The target is a DUF2744 domain-containing protein from Corynebacterium.

Target sequence: MGIPLQHQMDMDKPEEHLLWGLVNIGGLAGVPLLLDERFMRIWSKHLYRCGFRHHPELQELWYKPPTDDATLFQGIGGEWVESEPGVMPALYSKDEILQKMVTSMSDDDKLRLAELLGGDDGGHSGE

Starting minibinder: DDDEEEKERKEFIKMYIESAKMNIEWFKYYVKKKKEEGDINKEEIRKQLIVTIILVSIFLLMALILYLQQ

Predicted complex (target, then binder):
């Protein structure tokens, strides 16, 4: 089962409205409280029925899922990134994005990219 | 309905067990990261271990309680 990410949630469903915010929630003495998703859905529904609603303009925490494709236990290794209220931070550096793209590319695609970037030794085209 | 109540109880048992597994795996990950960083603080690791054991014990106790009610 995948990590319940904010952009994947139906904000009109009580059980999903707060679900994404409960992933890897802070715990006791620095140990996160890791819960099966079904518990978090129950809690989201309860809080929604108490009148709690997400206010995007106040959002200071953004979940950065693990860069590995390890999905064994929902979000092990992910982290919450702070921001100014309502301002989405850059979750990945340019190097991290490029490394992931290169790692996912076939050898043929890597050769094509190298050709496009370097071309005929004349990428700097003084000629 | 007795069948529906039994299904719900079995589901909660699984939820508690899965939660216990997740916290065990987090502790393994935590120790691995600390070894890779070369920042081994035995006292801090002991605190994290104690908290993990408490959480796992609570989850497994809840699962056991539900199991015994069947």

All structures and outcomes here come from computed predictions, not from measurements.

## Tryptophan at 15

Problem: The starting binder is our reference. What does M15→W, in helix 1, do to it?

Solution: The variant ranks far lower. Methionine lies against target D36, R38 and F39, whereas with tryptophan the model cannot place the binder reliably. The rigid ring may not fit where a flexible chain does.

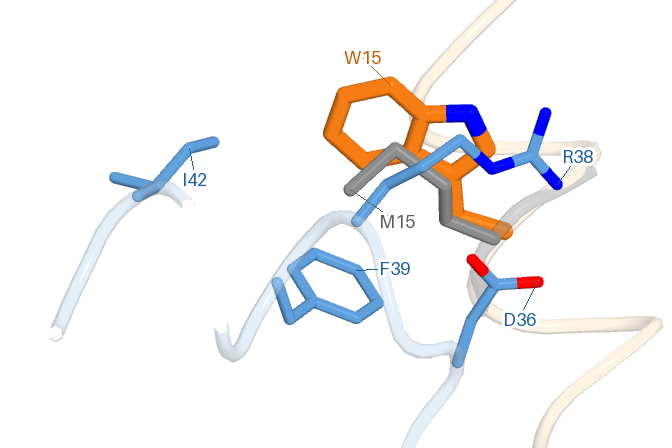
M15→W, with the old side chain in gray, the new one in orange, and target D36, R38, F39 and I42 in blue. Only one of the repeated predictions is pictured each time, with dashes for its possible hydrogen bonds; a bond that most other predictions lack is treated as absent in the text.

## Positions 16, 19 and 26

Problem: How does Y16→T/S19→Y/W26→V, all in helix 1, fare?

Solution: Predicted affinity is far lower. In the reference, Y16 touches target F39, S19 hydrogen-bonds to the backbone of target D36, and W26 covers target V31, P32 and L34. The variant yields no trustworthy complex, and we cannot single out one swap.

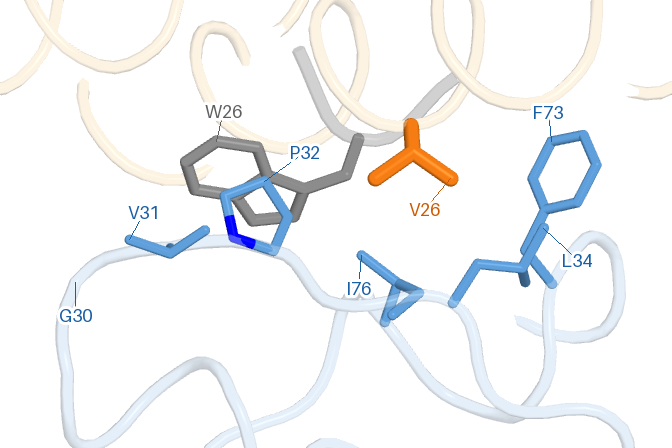
W26→V beside target V31, P32, L34 and I76.

## Tyrosine at 26

Problem: What if the only swap is W26→Y?

Solution: It is predicted to be tolerated, with no gain, so W26 stays. Tyrosine gives up target V31 and P32, keeps L34 and reaches I76. Another aromatic ring can apparently serve this hydrophobic patch.

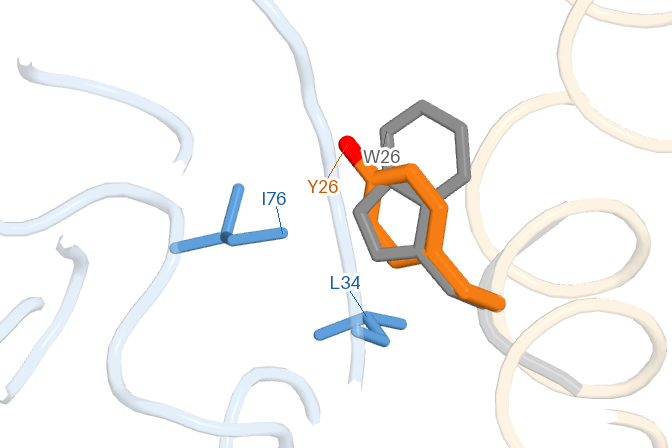
W26→Y near target L34 and I76, with the old binder laid onto the new pose.

## Lysine at 48

Problem: Turn to helix 2. What do you expect from Q48→K?

Solution: The variant ranks higher and becomes the reference. Glutamine touches only target V31. Lysine keeps that contact, adds target G30 and hydrogen-bonds to the backbone of target A29. Its length probably lets it lie along the loop while its amine reaches a carbonyl.

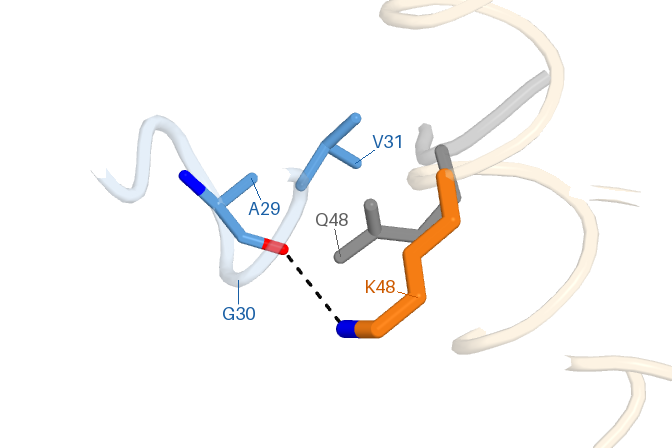
Q48→K beside target A29, G30 and V31.

## Glutamine at 23

Problem: N23→Q lengthens an amide side chain in helix 1. Does it matter?

Solution: Predicted affinity is about the same, and N23 remains. Glutamine preserves the packing and backbone hydrogen bond at target L34 and adds a bond to the backbone of target P32. The cost of ordering a longer chain may offset that addition.

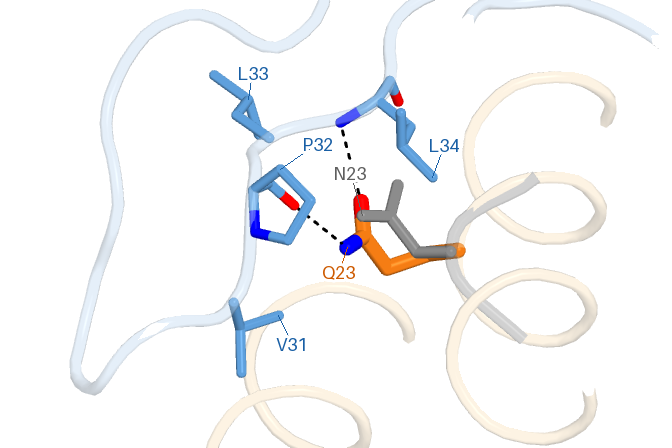
N23→Q alongside target V31, P32, L33 and L34.

## Phenylalanine at 16

Problem: What follows when Y16→F removes a hydroxyl?

Solution: The variant ranks about level with the reference, which stands. Either ring rests on target F39, suggesting that the hydroxyl contributes little.

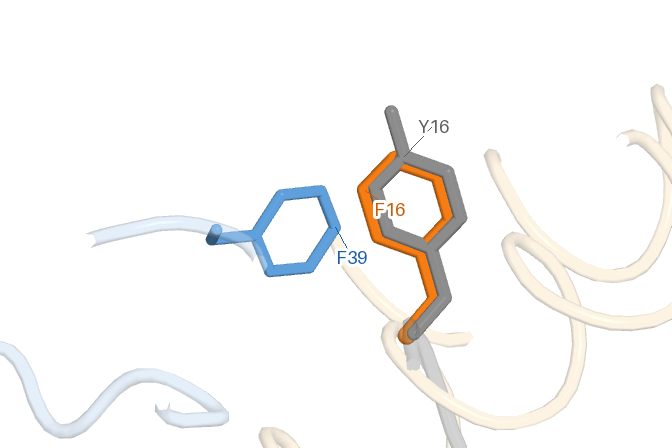
Y16→F next to target F39.

## Valine at 15

Problem: How does a shorter, branched side chain do in M15→V?

Solution: This is a much poorer predicted binder. Valine still meets target D36, R38 and F39, but binder F12 loses contact with target F39. Since both a larger and a smaller residue fare badly, methionine's reach and flexibility seem to matter.

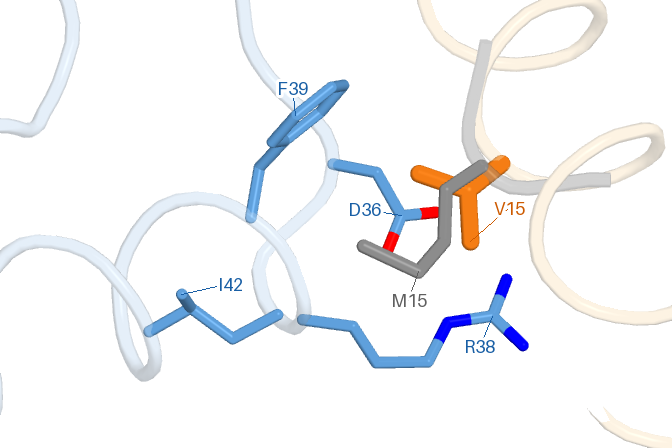
M15→V among target D36, R38, F39 and I42.

## Positions 11, 15 and 19

Problem: E11→D/M15→V/S19→G trims one face of helix 1. Where does it rank?

Solution: It ranks far lower, and no dependable pose emerges. The swaps put at risk E11's salt bridge to target R38, M15's packing and S19's bond to target D36. Glycine may also loosen the helix, though valine alone already causes a large drop.

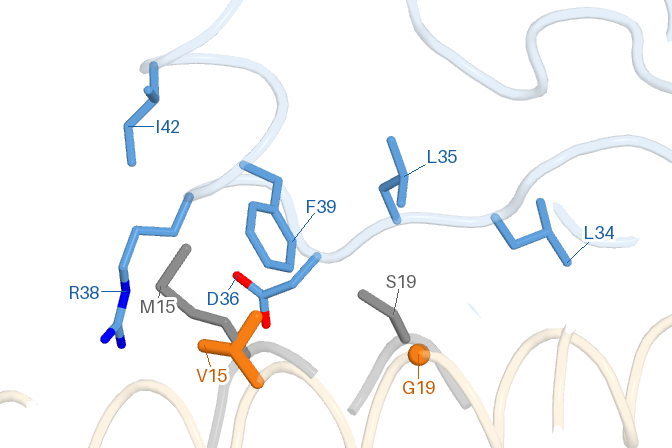
M15→V/S19→G near target L35, D36, R38 and F39.

## Positions 23, 26 and 29

Problem: Farther along helix 1, what about N23→Q/W26→L/Y29→E?

Solution: By the model, this variant is far less likely to bind, and its placement is uncertain. In the reference, W26 spans target V31, P32, L34 and I76, while Y29 meets target T71, I76 and G77. Because N23→Q alone is neutral, suspicion falls on losing one or both rings.

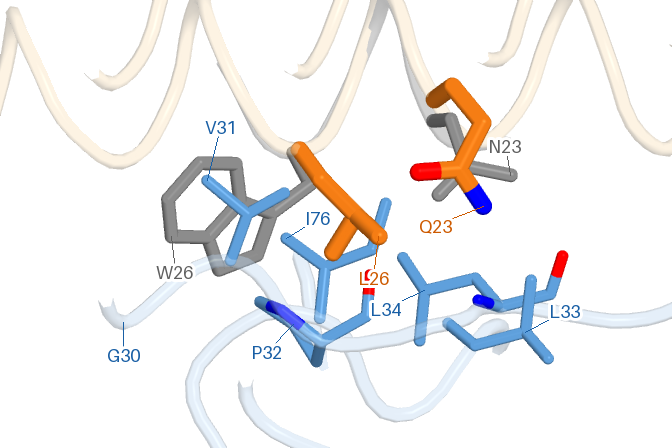
N23→Q/W26→L near target V31, P32, L34 and I76, with the variant laid onto the reference's pose.

## Positions 26, 37 and 48

Problem: W26→F/E37→A/K48→Q involves both helices. What is your guess?

Solution: The combination is predicted to be very damaging. F26 trades target V31 for F73, position 37 has no stable contact either way, and Q48 loses the bond to target A29, merely grazing P32. Binder Y29 also shifts partners. Undoing the lysine plausibly contributes, but its share is unknown.

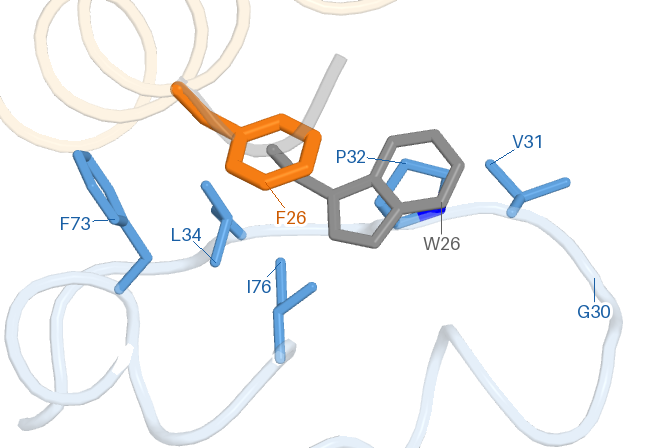
W26→F among target V31, P32, L34, F73 and I76.

## Aspartate at 14

Problem: K14→D reverses a charge in helix 1. Which way does the prediction go?

Solution: Predicted affinity is higher, and D14 joins K48 in the reference. Lysine only brushes target R38, a like charge, whereas aspartate forms a salt bridge with it. Binder E11 loses its own bridge to that arginine, so relief of repulsion may be part of the benefit.

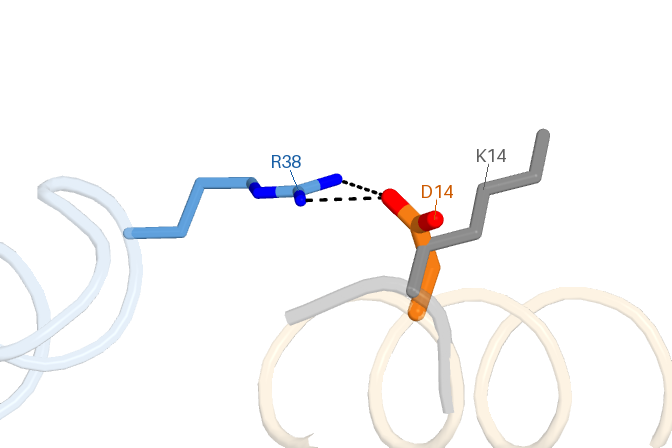
K14→D beside target R38.

## Histidine at 59

Problem: What does F59→H do in helix 2?

Solution: The variant ranks lower. Phenylalanine sits against target L33 and L35, while histidine scarcely reaches L35. These leucines presumably prefer the larger, nonpolar ring.

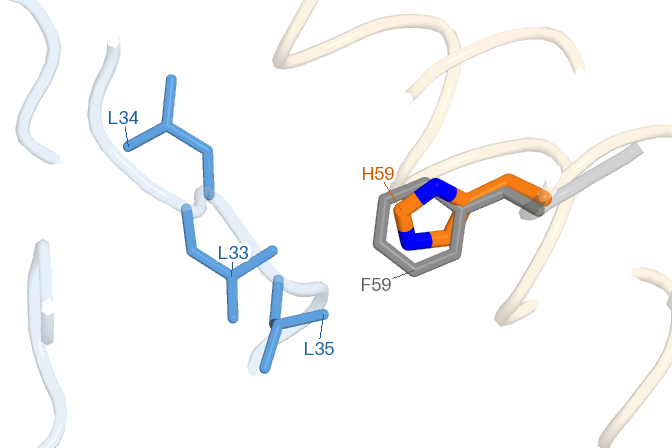
F59→H near target L33, L34 and L35.

## Positions 14, 16 and 32

Problem: How does D14→E/Y16→N/K32→R, in helix 1, compare?

Solution: It ranks about the same, so the reference is unchanged. E14 keeps the bridge to target R38, and N16 still touches target F39. Salt bridges appear from R32 to target D68 and from E11 to target R38; the contacts do not explain why no gain follows.

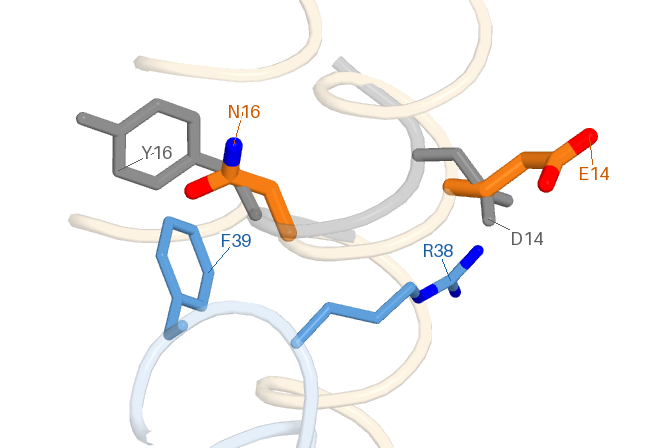
D14→E/Y16→N beside target R38 and F39.

## Proline at 18

Problem: What happens with E18→P, midway along helix 1?

Solution: Predicted affinity is much lower. Glutamate leans on target D36, which proline hardly contacts, and binder F12 loses target F39 and I42. Proline lacks the backbone NH that a helix uses, so distortion could explain this effect at a distance.

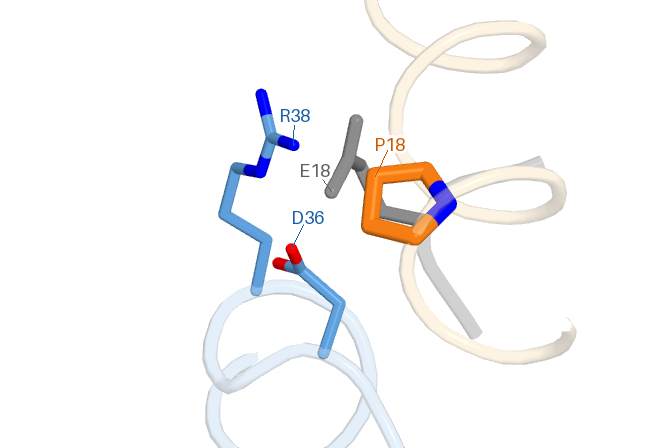
E18→P near target D36 and R38.

## Positions 1, 18 and 23

Problem: Where would you place D1→S/E18→N/N23→Q?

Solution: It is a better predicted binder, and all three swaps enter the reference. N18 hydrogen-bonds to target D36, replacing an acid that sat against another acid. Q23 again adds a backbone bond to target P32, while position 1, in the terminal loop, has no lasting contact before or after. Given glutamine's earlier neutrality, E18→N is a plausible source of the gain, but no variant isolates it.

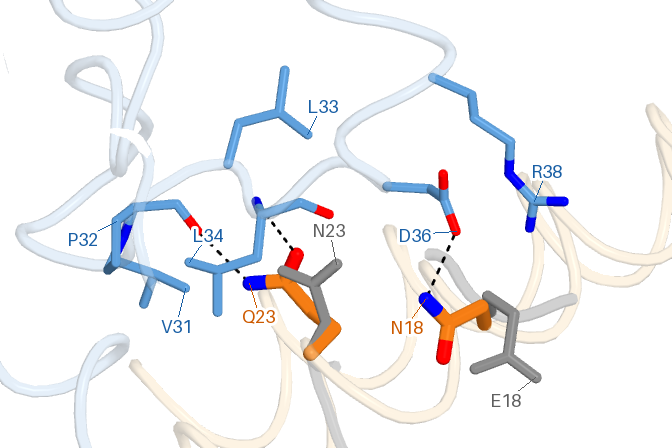
E18→N/N23→Q alongside target P32, L34 and D36.

## Positions 15, 22 and 26

Problem: What is the effect of M15→I/M22→K/W26→L in helix 1?

Solution: The variant ranks far lower. I15 keeps methionine's partners, but binder F12 loses target F39, as it does with valine. K22 retains target L34 but loses L35 and F73, and L26 lets go of target V31 and I76. Thinner hydrophobic packing and a charge among nonpolar residues may both contribute.

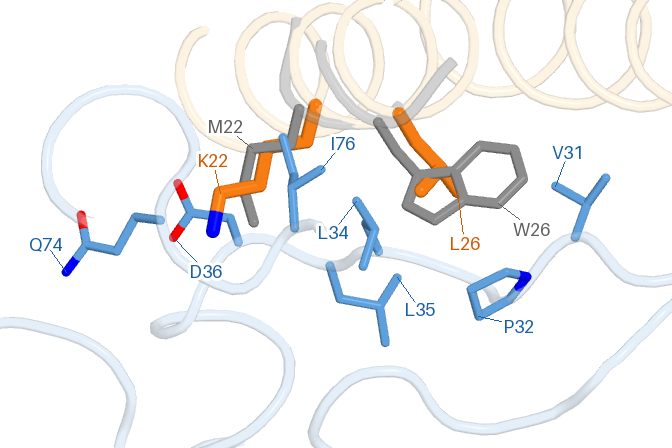
M22→K/W26→L near target V31, P32, L34, L35 and I76.

## Phenylalanine at 23

Problem: Q23→F exchanges an amide for a ring. What results?

Solution: The model finds this variant less likely to bind. Phenylalanine touches target L33 and L34 but cannot make glutamine's hydrogen bonds to the backbone of target P32 and L34. That backbone seems to want a polar partner, despite the greasy side chains around it.

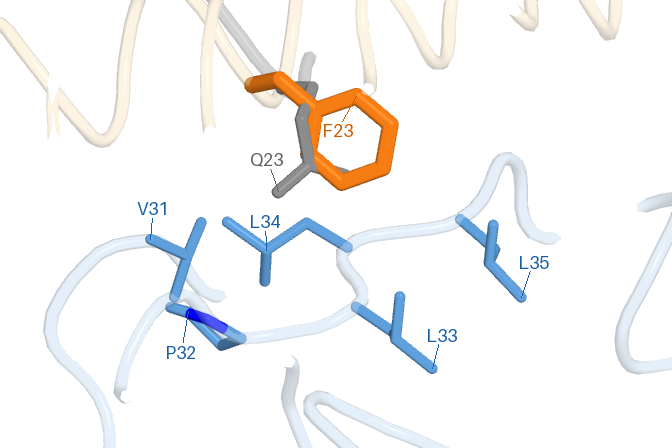
Q23→F alongside target P32, L33 and L34.

## Positions 11, 18 and 26

Problem: How do the aromatic swaps E11→W/N18→Y/W26→Y fare together?

Solution: They are predicted to be strongly damaging. W11 still lies on target R38, and Y26 gains a backbone bond to target G30 while losing I76. Y18 contacts target D36 and F73 but forfeits the hydrogen bond. Since W26→Y alone is tolerated in the starting binder, positions 11 and 18 are the likelier causes.

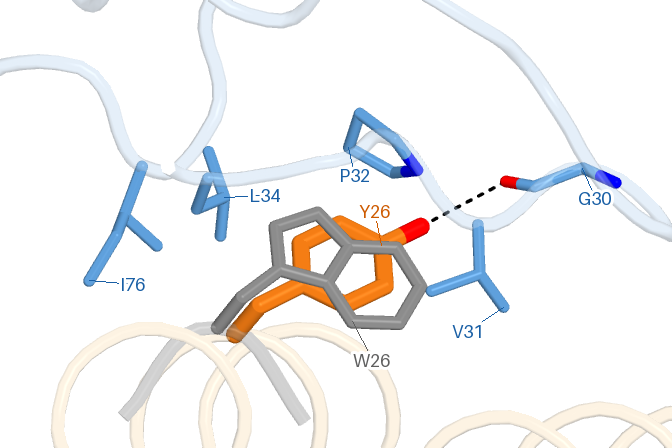
W26→Y beside target G30, V31, P32, L34 and I76.

## Positions 15, 22 and 59

Problem: M15→I/M22→W/F59→I exchanges hydrophobic residues for others. How does it rank?

Solution: It ranks far below the reference. I15 keeps its neighbors and W22 adds target D36 and Q74, but binder N18 loses its bond to target D36, and I59 no longer holds target L33 and L35. Shape probably matters beyond hydrophobicity, though we cannot separate the swaps.

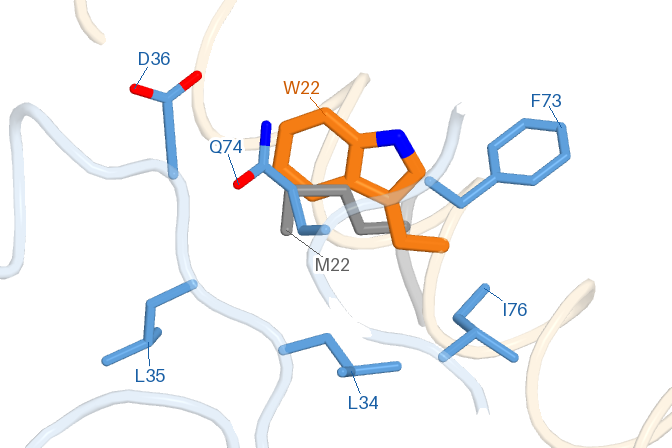
M22→W among target L34, L35, D36, F73 and Q74.

## What the target wants

The best design carries D1→S/K14→D/E18→N/N23→Q/Q48→K. It ranks far higher than the start, and its interface is predicted with confidence.

Final sequence: SDDEEEKERKEFIDMYINSAKMQIEWFKYYVKKKKEEGDINKEEIRKKLIVTIILVSIFLLMALILYLQQ

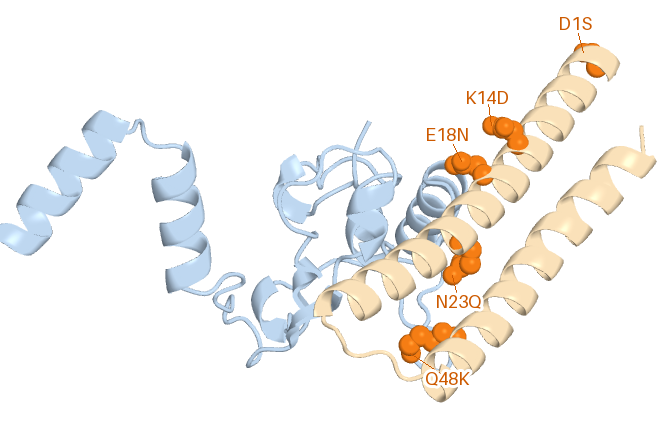
The final complex, with the target in pale blue, the binder in pale orange and side chains that differ from the start as orange spheres.

The predictions favor a hydrophobic face on helix 1, with flexible M15 against target D36, R38 and F39, M22 against target L34, L35 and F73, and tryptophan or tyrosine at 26. Binder F12 covers target F39 and I42, while position 16 appears more permissive. Helix 2 contributes V51 on target L28 and V31, and the nonpolar ring of F59 on target L33 and L35.

Around this face, they favor matched polar groups: an acid at 14 for target R38, small hydrogen-bonding residues such as N18 and S19 for target D36, an amide at 23 for the target's loop backbone, and lysine at 48 to reach target A29.

They argue against tryptophan or valine at 15, proline at 18, phenylalanine at 23 and histidine at 59. Aliphatic residues at 26, lysine or tryptophan at 22, and tyrosine at 18 or 19 also look unfavorable, although that evidence comes only from combined swaps.